User: The target is a DUF1801 domain-containing protein from Gammaproteobacteria: MSNNRINSLLEDIRHQSEERYALVQALREMIASAGDDVTEEVKYGGFLFSSQRDFAGVFSYTRHVSVELSEGARLDDPHNVLEGGGKHRRHIKLQSLADIEQKQVGEYVRAAYRHQS

The starting binder is a nanobody: QVQLVESGGGLVQAGGSLRLSCAASGSNAFLRRAGWYRQAPGKQRELVAAIAAFGITYYADSVKGRFTISRGNAKNTVYLQMNSLSVEDTAVYYCAARTELVVAPLSNESIFAYWGQGTQVTVSS

Co-folded model of the target and the binder:
């Protein structure tokens, strides 16, 4: 059931933009590799990742993709890439594959995963 | 089709260091994911370290702090720097790799499509 919803959302994104599809896939691959206990489901129009609890999500919007960090407010932001003003959530906006390295997304994903466990 | 060739194994005294290399050749030899496995006599093959796209890494608890996996600039070579070696590290070390995207944990052995023949590492006391 989860694979059907994941595949359906992926095809919707691909239909809108091959570039955003590639970015979403790279981010899903990165976040899933953060730990052996990471699971993925479709929620709120995006891909949510959890282990002990939700820690990250990938959301495709009209002109960008966001990585959402469920407790991002508790993370250090040494590269000044976290956005959002809420109590818990922060996000990183990405326009292209190059942004993944340029904004150090892997560092934040790894920190988010460690924080919730 | 991709072929993986390991090198850098050998005999080393306990406390010493070795650097293993894994070179990919063939069409489309970009290593999207790579890992080092080892198998000691009488034991199951175990994942030692893995590296994914964008630098996400995994290390077995037994090697954390001593081993470092890295990738060459052209992304067709993977290295394993092994420091502070002990006799418990004696094994055949295998390189494994995948060239296509996969959404799966790094420890999942079944995702690796290509395997090297292995290189022997022997640590003497």
């Amino acid at each position: 059931m989860s694979n059907n919803r994941i595949n359906s959302l992926l095809e919707d994104i691909r239909h809108q933009s091959e570039e955003r599809y590639a970015l979403v896939q790279a981010l899903r691959e990165m976040i899933a590799s953060a730990g052996d206990d990471v699971t993925e489901e479709v929620k709120y129009g995006g891909f949510l990742f959890s282990s002990q609890r939700d820690f990250a999500g990938v959301f495709s919007y009209t002109r960008h993709v966001s990585v959402e960090l469920s407790e991002g407010a508790r993370l250090d932001d040494p590269h000044n890439v976290l956005e959002g003003g809420g109590k818990h959530r922060r996000h990183i906006k990405l326009q292209s594959l190059a942004d993944i390295e340029q904004k150090q997304v892997g560092e934040y994903v790894r920190a988010a995963y460690r924080h919730q466990s | 089709q991709v072929q993986l060739v390991e090198s850098g194994g050998g005999l080393v005294q306990a406390g010493g260091s070795l650097r293993l290399s894994c070179a990919a050749s063939g069409s489309n030899a970009f290593l999207r994911r790579a890992g080092w496995y080892r198998q000691a006599p009488g034991k199951q093959r175990e994942l030692v370290a893995a590296i994914a796209a964008f630098g996400i890494t995994y290390y077995a608890d037994s090697v954390k702090g001593r081993f470092t996996i890295s990738r060459g600039n052209a992304k067709n070579t993977v290295y394993l720097q092994m420091n502070s070696l002990s006799v418990e590290d004696t094994a055949v070390y295998y390189c494994a790799a995948r060239t296509e995207l996969v959404v799966a944990p790094l420890s999942n052995e079944s995702i690796f499509a290509y395997w090297g023949q292995g290189t022997q590492v022997t640590v003497s006391s």

Where do they meet?

Advisor: Mainly along the target helix spanning Q25 to S33, the following loop at D36, and neighboring helical residues I100, G106 and R110. All three binding loops of the nanobody, its CDRs, take part. Numbering runs sequentially along each chain, without an antibody scheme. The structures and binding changes all come from a computational model assessing predicted interfaces, and none is measured.

User: What does L101N in the binder's CDR3 do?

Advisor: Predicted binding is much weaker. L101 rests against target Q25 and E29, whereas the asparagine variant cannot be placed reliably. Leucine probably covers the carbon portions of those side chains in a way a small polar amide cannot.

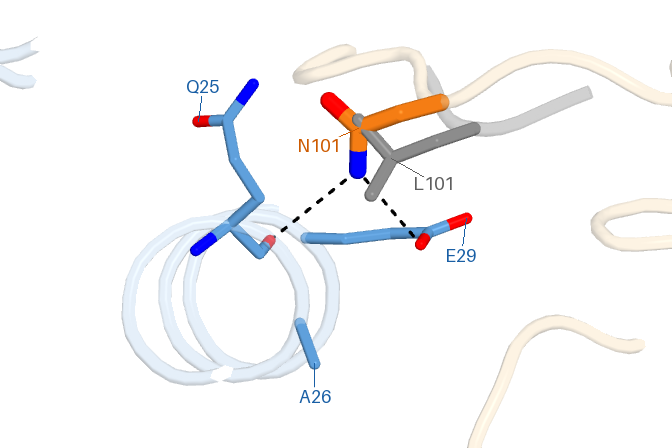
L101N beside target Q25, A26 and E29, with the old side chain gray, the new one orange and target residues blue. In every panel, a dashed line is a polar contact in that particular model; the discussion ignores those that don't recur across predictions.

User: What about I56F in CDR2?

Advisor: Predicted affinity increases greatly. I56 contacts target M30, S33, G106 and R110; phenylalanine keeps these and also reaches A34 and V109. Binder R33 gains a hydrogen bond to target S33 too. The larger ring seems to fill this mostly nonpolar patch more completely. I56F joins the parent sequence, the best design so far, on which each round builds.

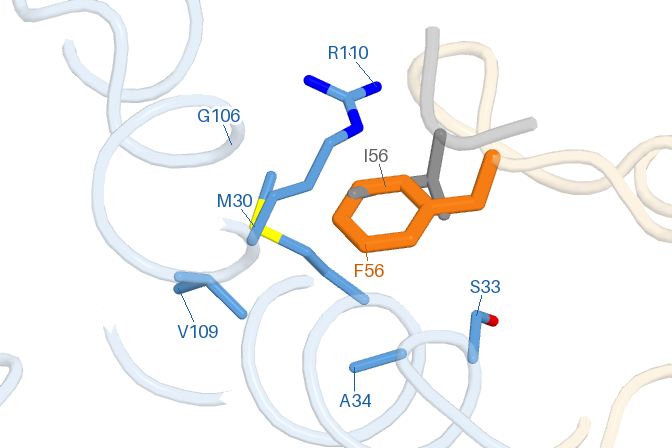
I56F with target M30, S33, A34, G106, V109 and R110.

User: And F54K, in the same loop?

Advisor: It is a poorer predicted binder. In the parent sequence, F54 lies against target M30, I100 and E101, with a backbone hydrogen bond to R110. The variant adopts a different pose, where lysine hydrogen-bonds to the target backbone at A32, G35 and V38. This suggests that a charge is poorly suited to the ring's greasy site.

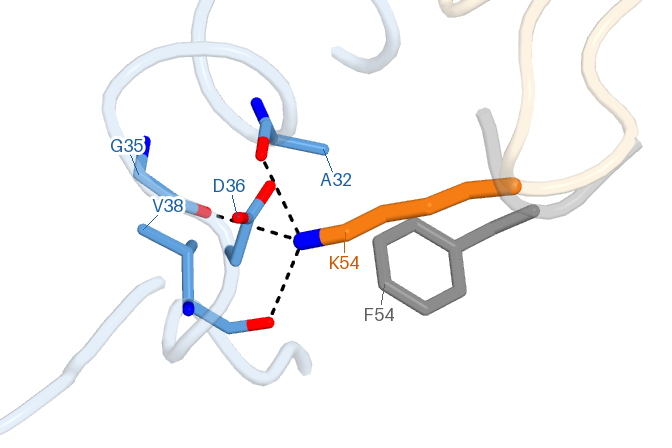
F54K, with the old binder laid onto the new pose, near target A32, G35, D36 and V38.

User: How does R32Y in CDR1 fare?

Advisor: By the model, it is far less likely to bind. Binder R32 leans on target E29 and forms a salt bridge with it, while tyrosine hardly reaches it. Binder R33 trades its hydrogen bond to target S33 for a salt bridge to E29, apparently without making up the loss. Binder V102 also loses its backbone hydrogen bond to E29, and F54 its contact with target E101.

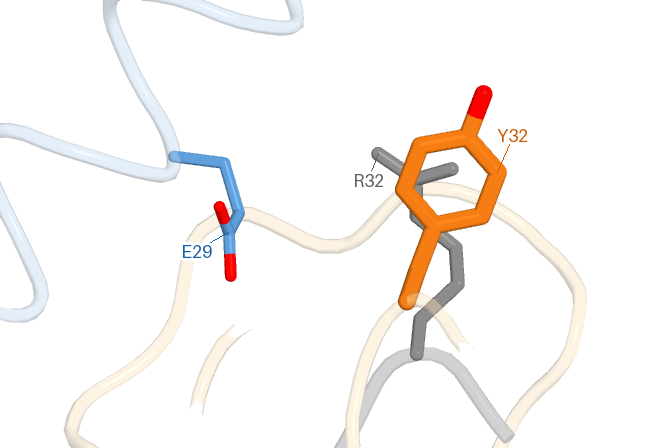
R32Y beside target E29.

User: What happens with F54Q?

Advisor: Predicted affinity decreases sharply. Glutamine retains contact with target M30 but loses I100, E101 and the backbone bond to R110. The bond from binder R33 to target S33 also disappears. Even without a charge, a polar side chain seems a poor substitute for the ring.

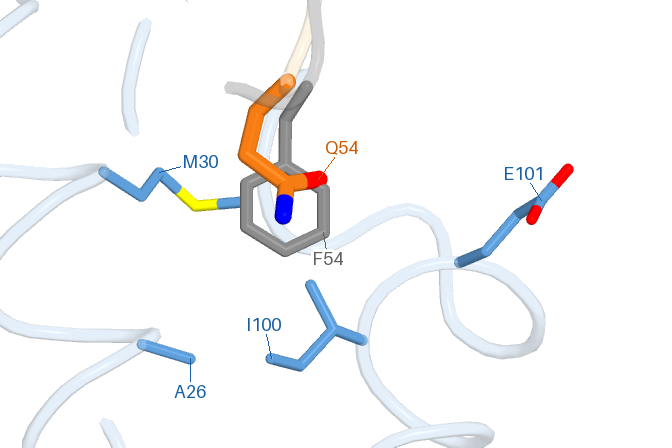
F54Q with target A26, M30, I100 and E101.

User: How about P105F in CDR3?

Advisor: This is a much poorer predicted binder. P105 sits against target D36. Phenylalanine adds contacts with target S33 and G35, but binder S107 loses its hydrogen bond to D36. Proline's rigid backbone may hold the loop in the shape that bond needs, which extra contact would not replace.

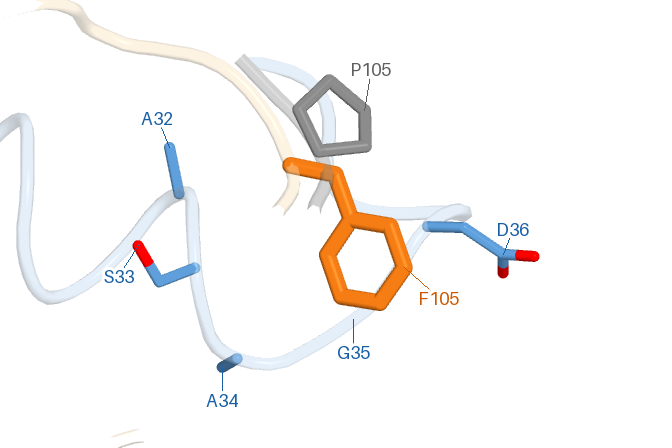
P105F along target A32, S33, A34, G35 and D36.

User: And the neighboring replacement, A104R?

Advisor: Predicted binding is far weaker. Alanine and arginine both only graze target A32, so their direct contacts explain little. However, the backbone bond from binder V102 to target E29 is lost, suggesting that the long side chain disturbs how CDR3 lies.

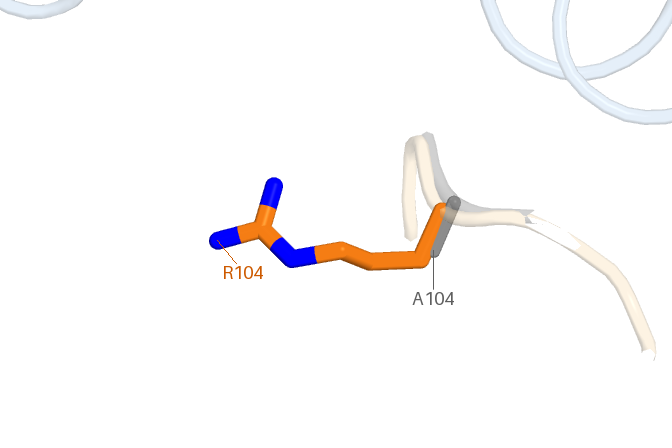
A104R, with no target residue close enough to be drawn.

User: What does V103Y, also in CDR3, do?

Advisor: The model makes it much less likely to bind. V103 nestles against target R28 and E29, and the tyrosine variant has no dependable pose. The ring may be too large for the space, though an uncertain structure cannot establish that.

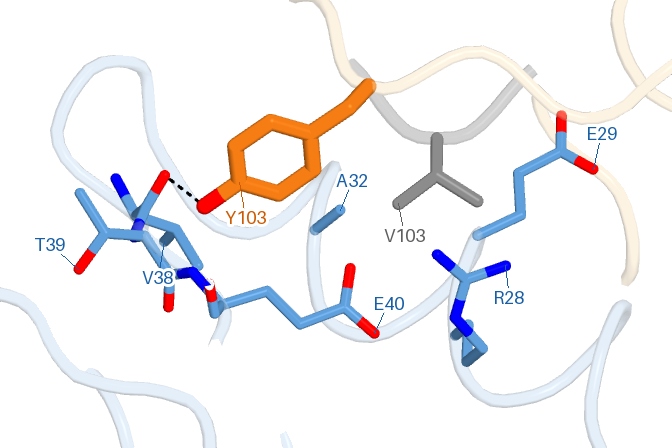
V103Y with target R28, E29, A32, V38, T39 and E40.

User: Back in CDR1, what about R32N?

Advisor: Predicted affinity decreases. Asparagine scarcely touches target E29, and the original salt bridge is gone. As with tyrosine, binder R33 switches from target S33 to E29, and binder V102 loses its backbone bond. Binder F54 gives up target E101 but picks up A26. Both neutral replacements point to the value of arginine's charge and reach, although the contacts do not clearly explain why this one costs less.

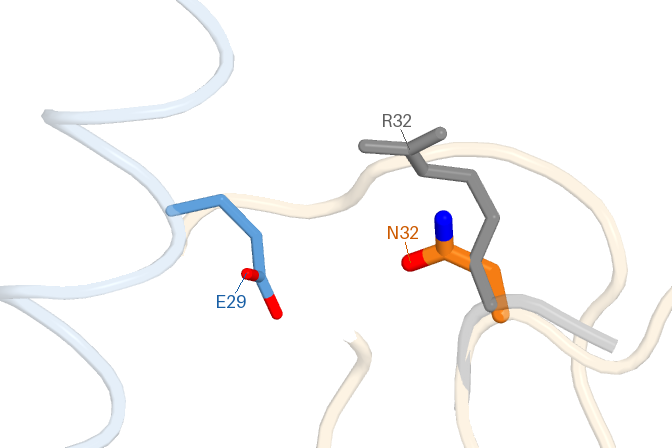
R32N beside target E29.

User: How does Y58K in CDR2 compare?

Advisor: It is a better predicted binder. Y58 only brushes target D36, whereas lysine lies against it and forms a salt bridge. A flexible, positively charged side chain appears well matched to this acidic loop residue. The parent sequence now carries I56F/Y58K.

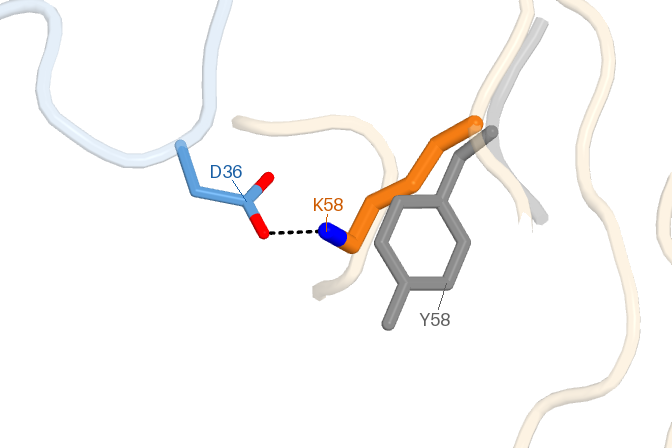
Y58K beside target D36.

User: What about A53I, in the same loop?

Advisor: Predicted binding is essentially unchanged. Alanine makes little contact with target E29, and isoleucine settles against it. Extra nonpolar contact with this already well-surrounded glutamate seems to add little, and the parent sequence keeps A53.

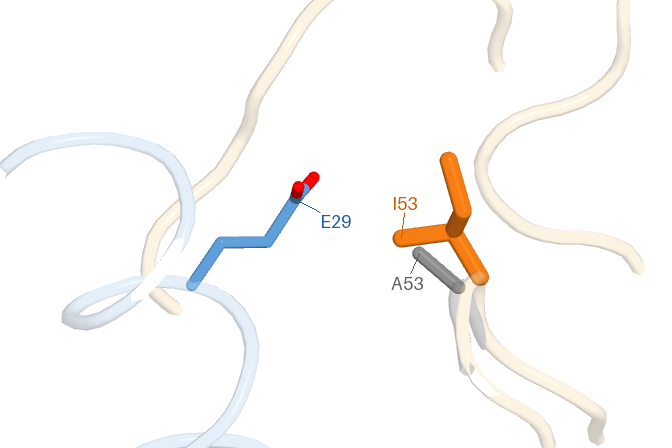
A53I beside target E29.

User: And F54M?

Advisor: Predicted affinity decreases steeply. Methionine still meets target M30 and I100, but loses E101 and the backbone bond to R110. Being hydrophobic is apparently insufficient here; the broad, rigid shape of phenylalanine probably matters as well.

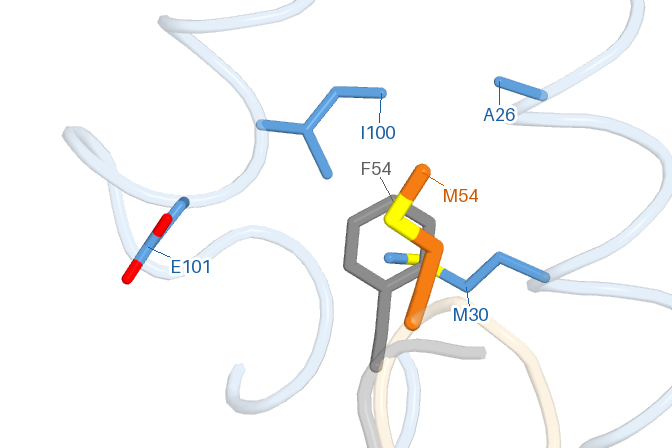
F54M with target A26, M30, I100 and E101.

User: What does V103Y do with K58 present?

Advisor: It is again a far poorer predicted binder. Valine's fit against target R28 and E29 gives way to a complex the model cannot settle on. The salt bridge added in CDR2 does not seem to offset the trouble in CDR3.

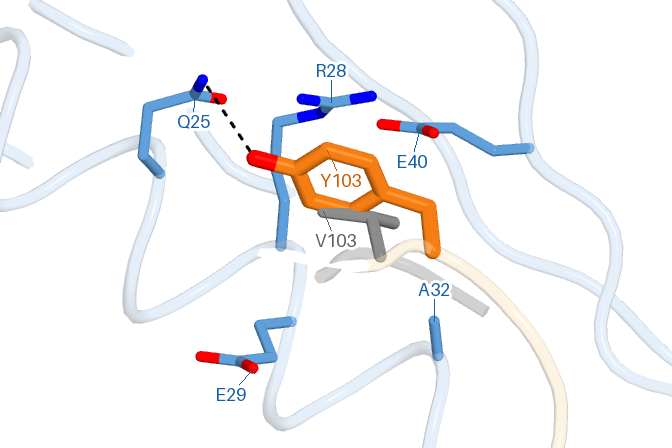
V103Y with target Q25, R28, E29, A32 and E40.

User: How does A52N in CDR2 fare?

Advisor: Predicted binding is stronger. Alanine hardly reaches target S33, while asparagine hydrogen-bonds to it. Binder F54 gains contact with target E29, and binder K58 fits less closely against target D36 but keeps its salt bridge. The likely benefit is a polar partner of suitable length for the serine. The parent sequence becomes A52N/I56F/Y58K.

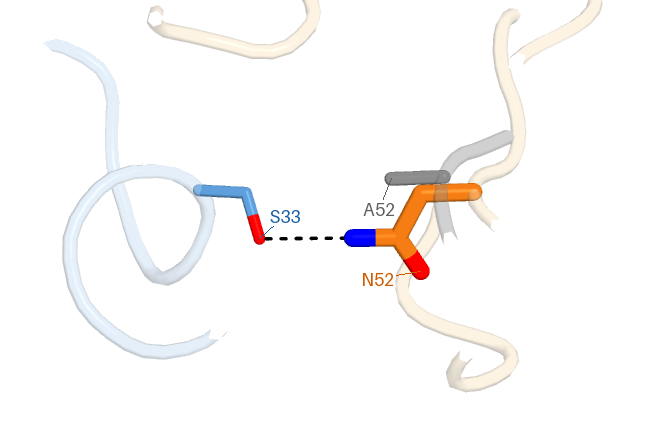
A52N beside target S33.

User: And V103Y on this parent sequence?

Advisor: It is far less likely to bind, by the model. This round does yield an interpretable pose: tyrosine keeps target R28, reaches A32 and hydrogen-bonds to E40, but gives up valine's contact with E29. Binder L101 also loses target E29, and binder L106 loses target S33. The bulky ring seems to pry CDR3 from the helix, at a cost greater than its new bond repays.

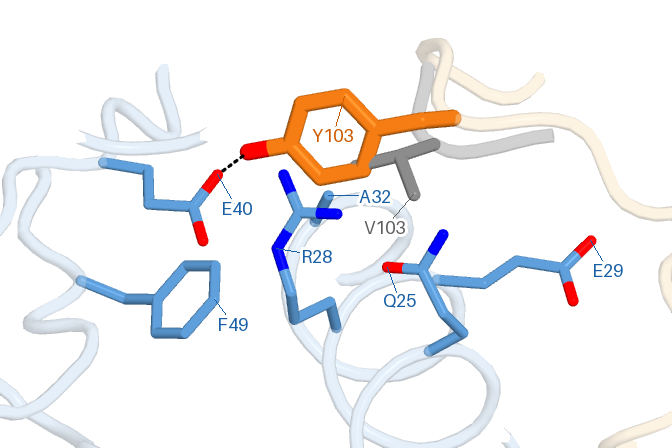
V103Y with target Q25, R28, E29, A32, E40 and F49.

User: What happens with F54R?

Advisor: Predicted binding is much weaker. F54 at this stage covers target A26, E29, M30 and I100, and no trustworthy pose emerges with arginine. Despite the nearby glutamate, this patch appears to favor a nonpolar ring over a positive charge, consistent with the lysine result.

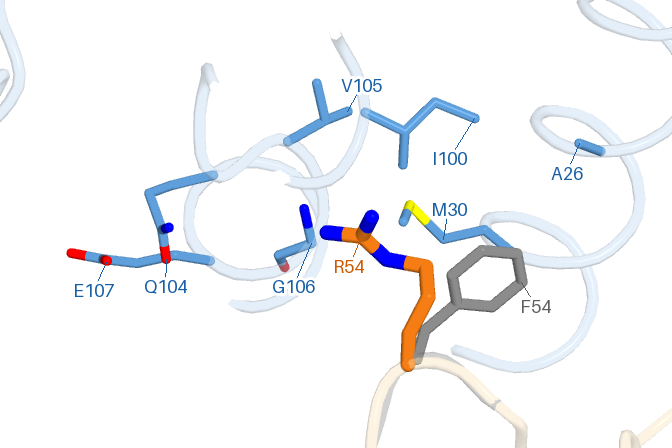
F54R, laid onto the earlier design's pose, near target A26, M30, I100, Q104, V105, G106 and E107.

User: Which design ranks highest overall?

Advisor: A52N/I56F/Y58K is a far better predicted binder than the start, and its interface is modelled with confidence. Its sequence is: QVQLVESGGGLVQAGGSLRLSCAASGSNAFLRRAGWYRQAPGKQRELVAAINAFGFTKYADSVKGRFTISRGNAKNTVYLQMNSLSVEDTAVYYCAARTELVVAPLSNESIFAYWGQGTQVTVSS

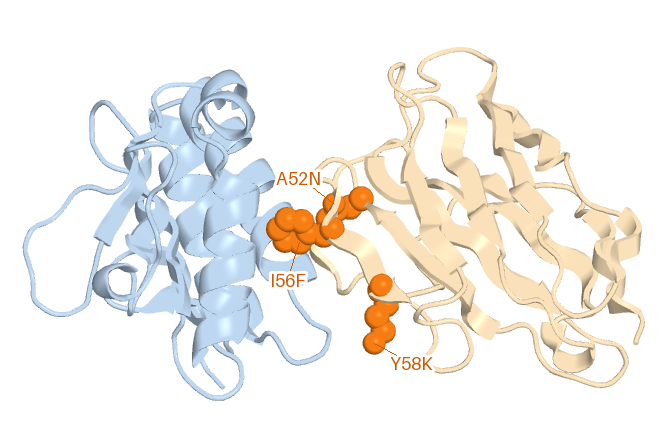
The whole final complex, with the target pale blue, the binder pale orange and the side chains of A52N/I56F/Y58K as orange spheres.

User: What does this target want from a binder?

Advisor: The predictions favor aromatic rings on its nonpolar surface, with matched polar partners alongside. In CDR2, that means F54 over target A26, M30 and I100, and F56 on the patch around target M30, A34 and V109. Target E29 and D36 are best served by positive charges, binder R32 and K58 respectively, and target S33 by a hydrogen-bonding side chain such as binder N52.

In CDR3, they favor keeping the compact nonpolar residues L101, V103, A104 and P105. These appear to seat the loop so that binder V102 bonds to target E29, binder L106 meets target S33, and binder S107 bonds to target D36.

The binder replacements to avoid are neutral ones at 32, flexible or polar ones at 54, a small polar one at 101, and bulky ones at 103 through 105. In these predictions, new CDR3 contacts do not pay when they displace the ones already holding the loop.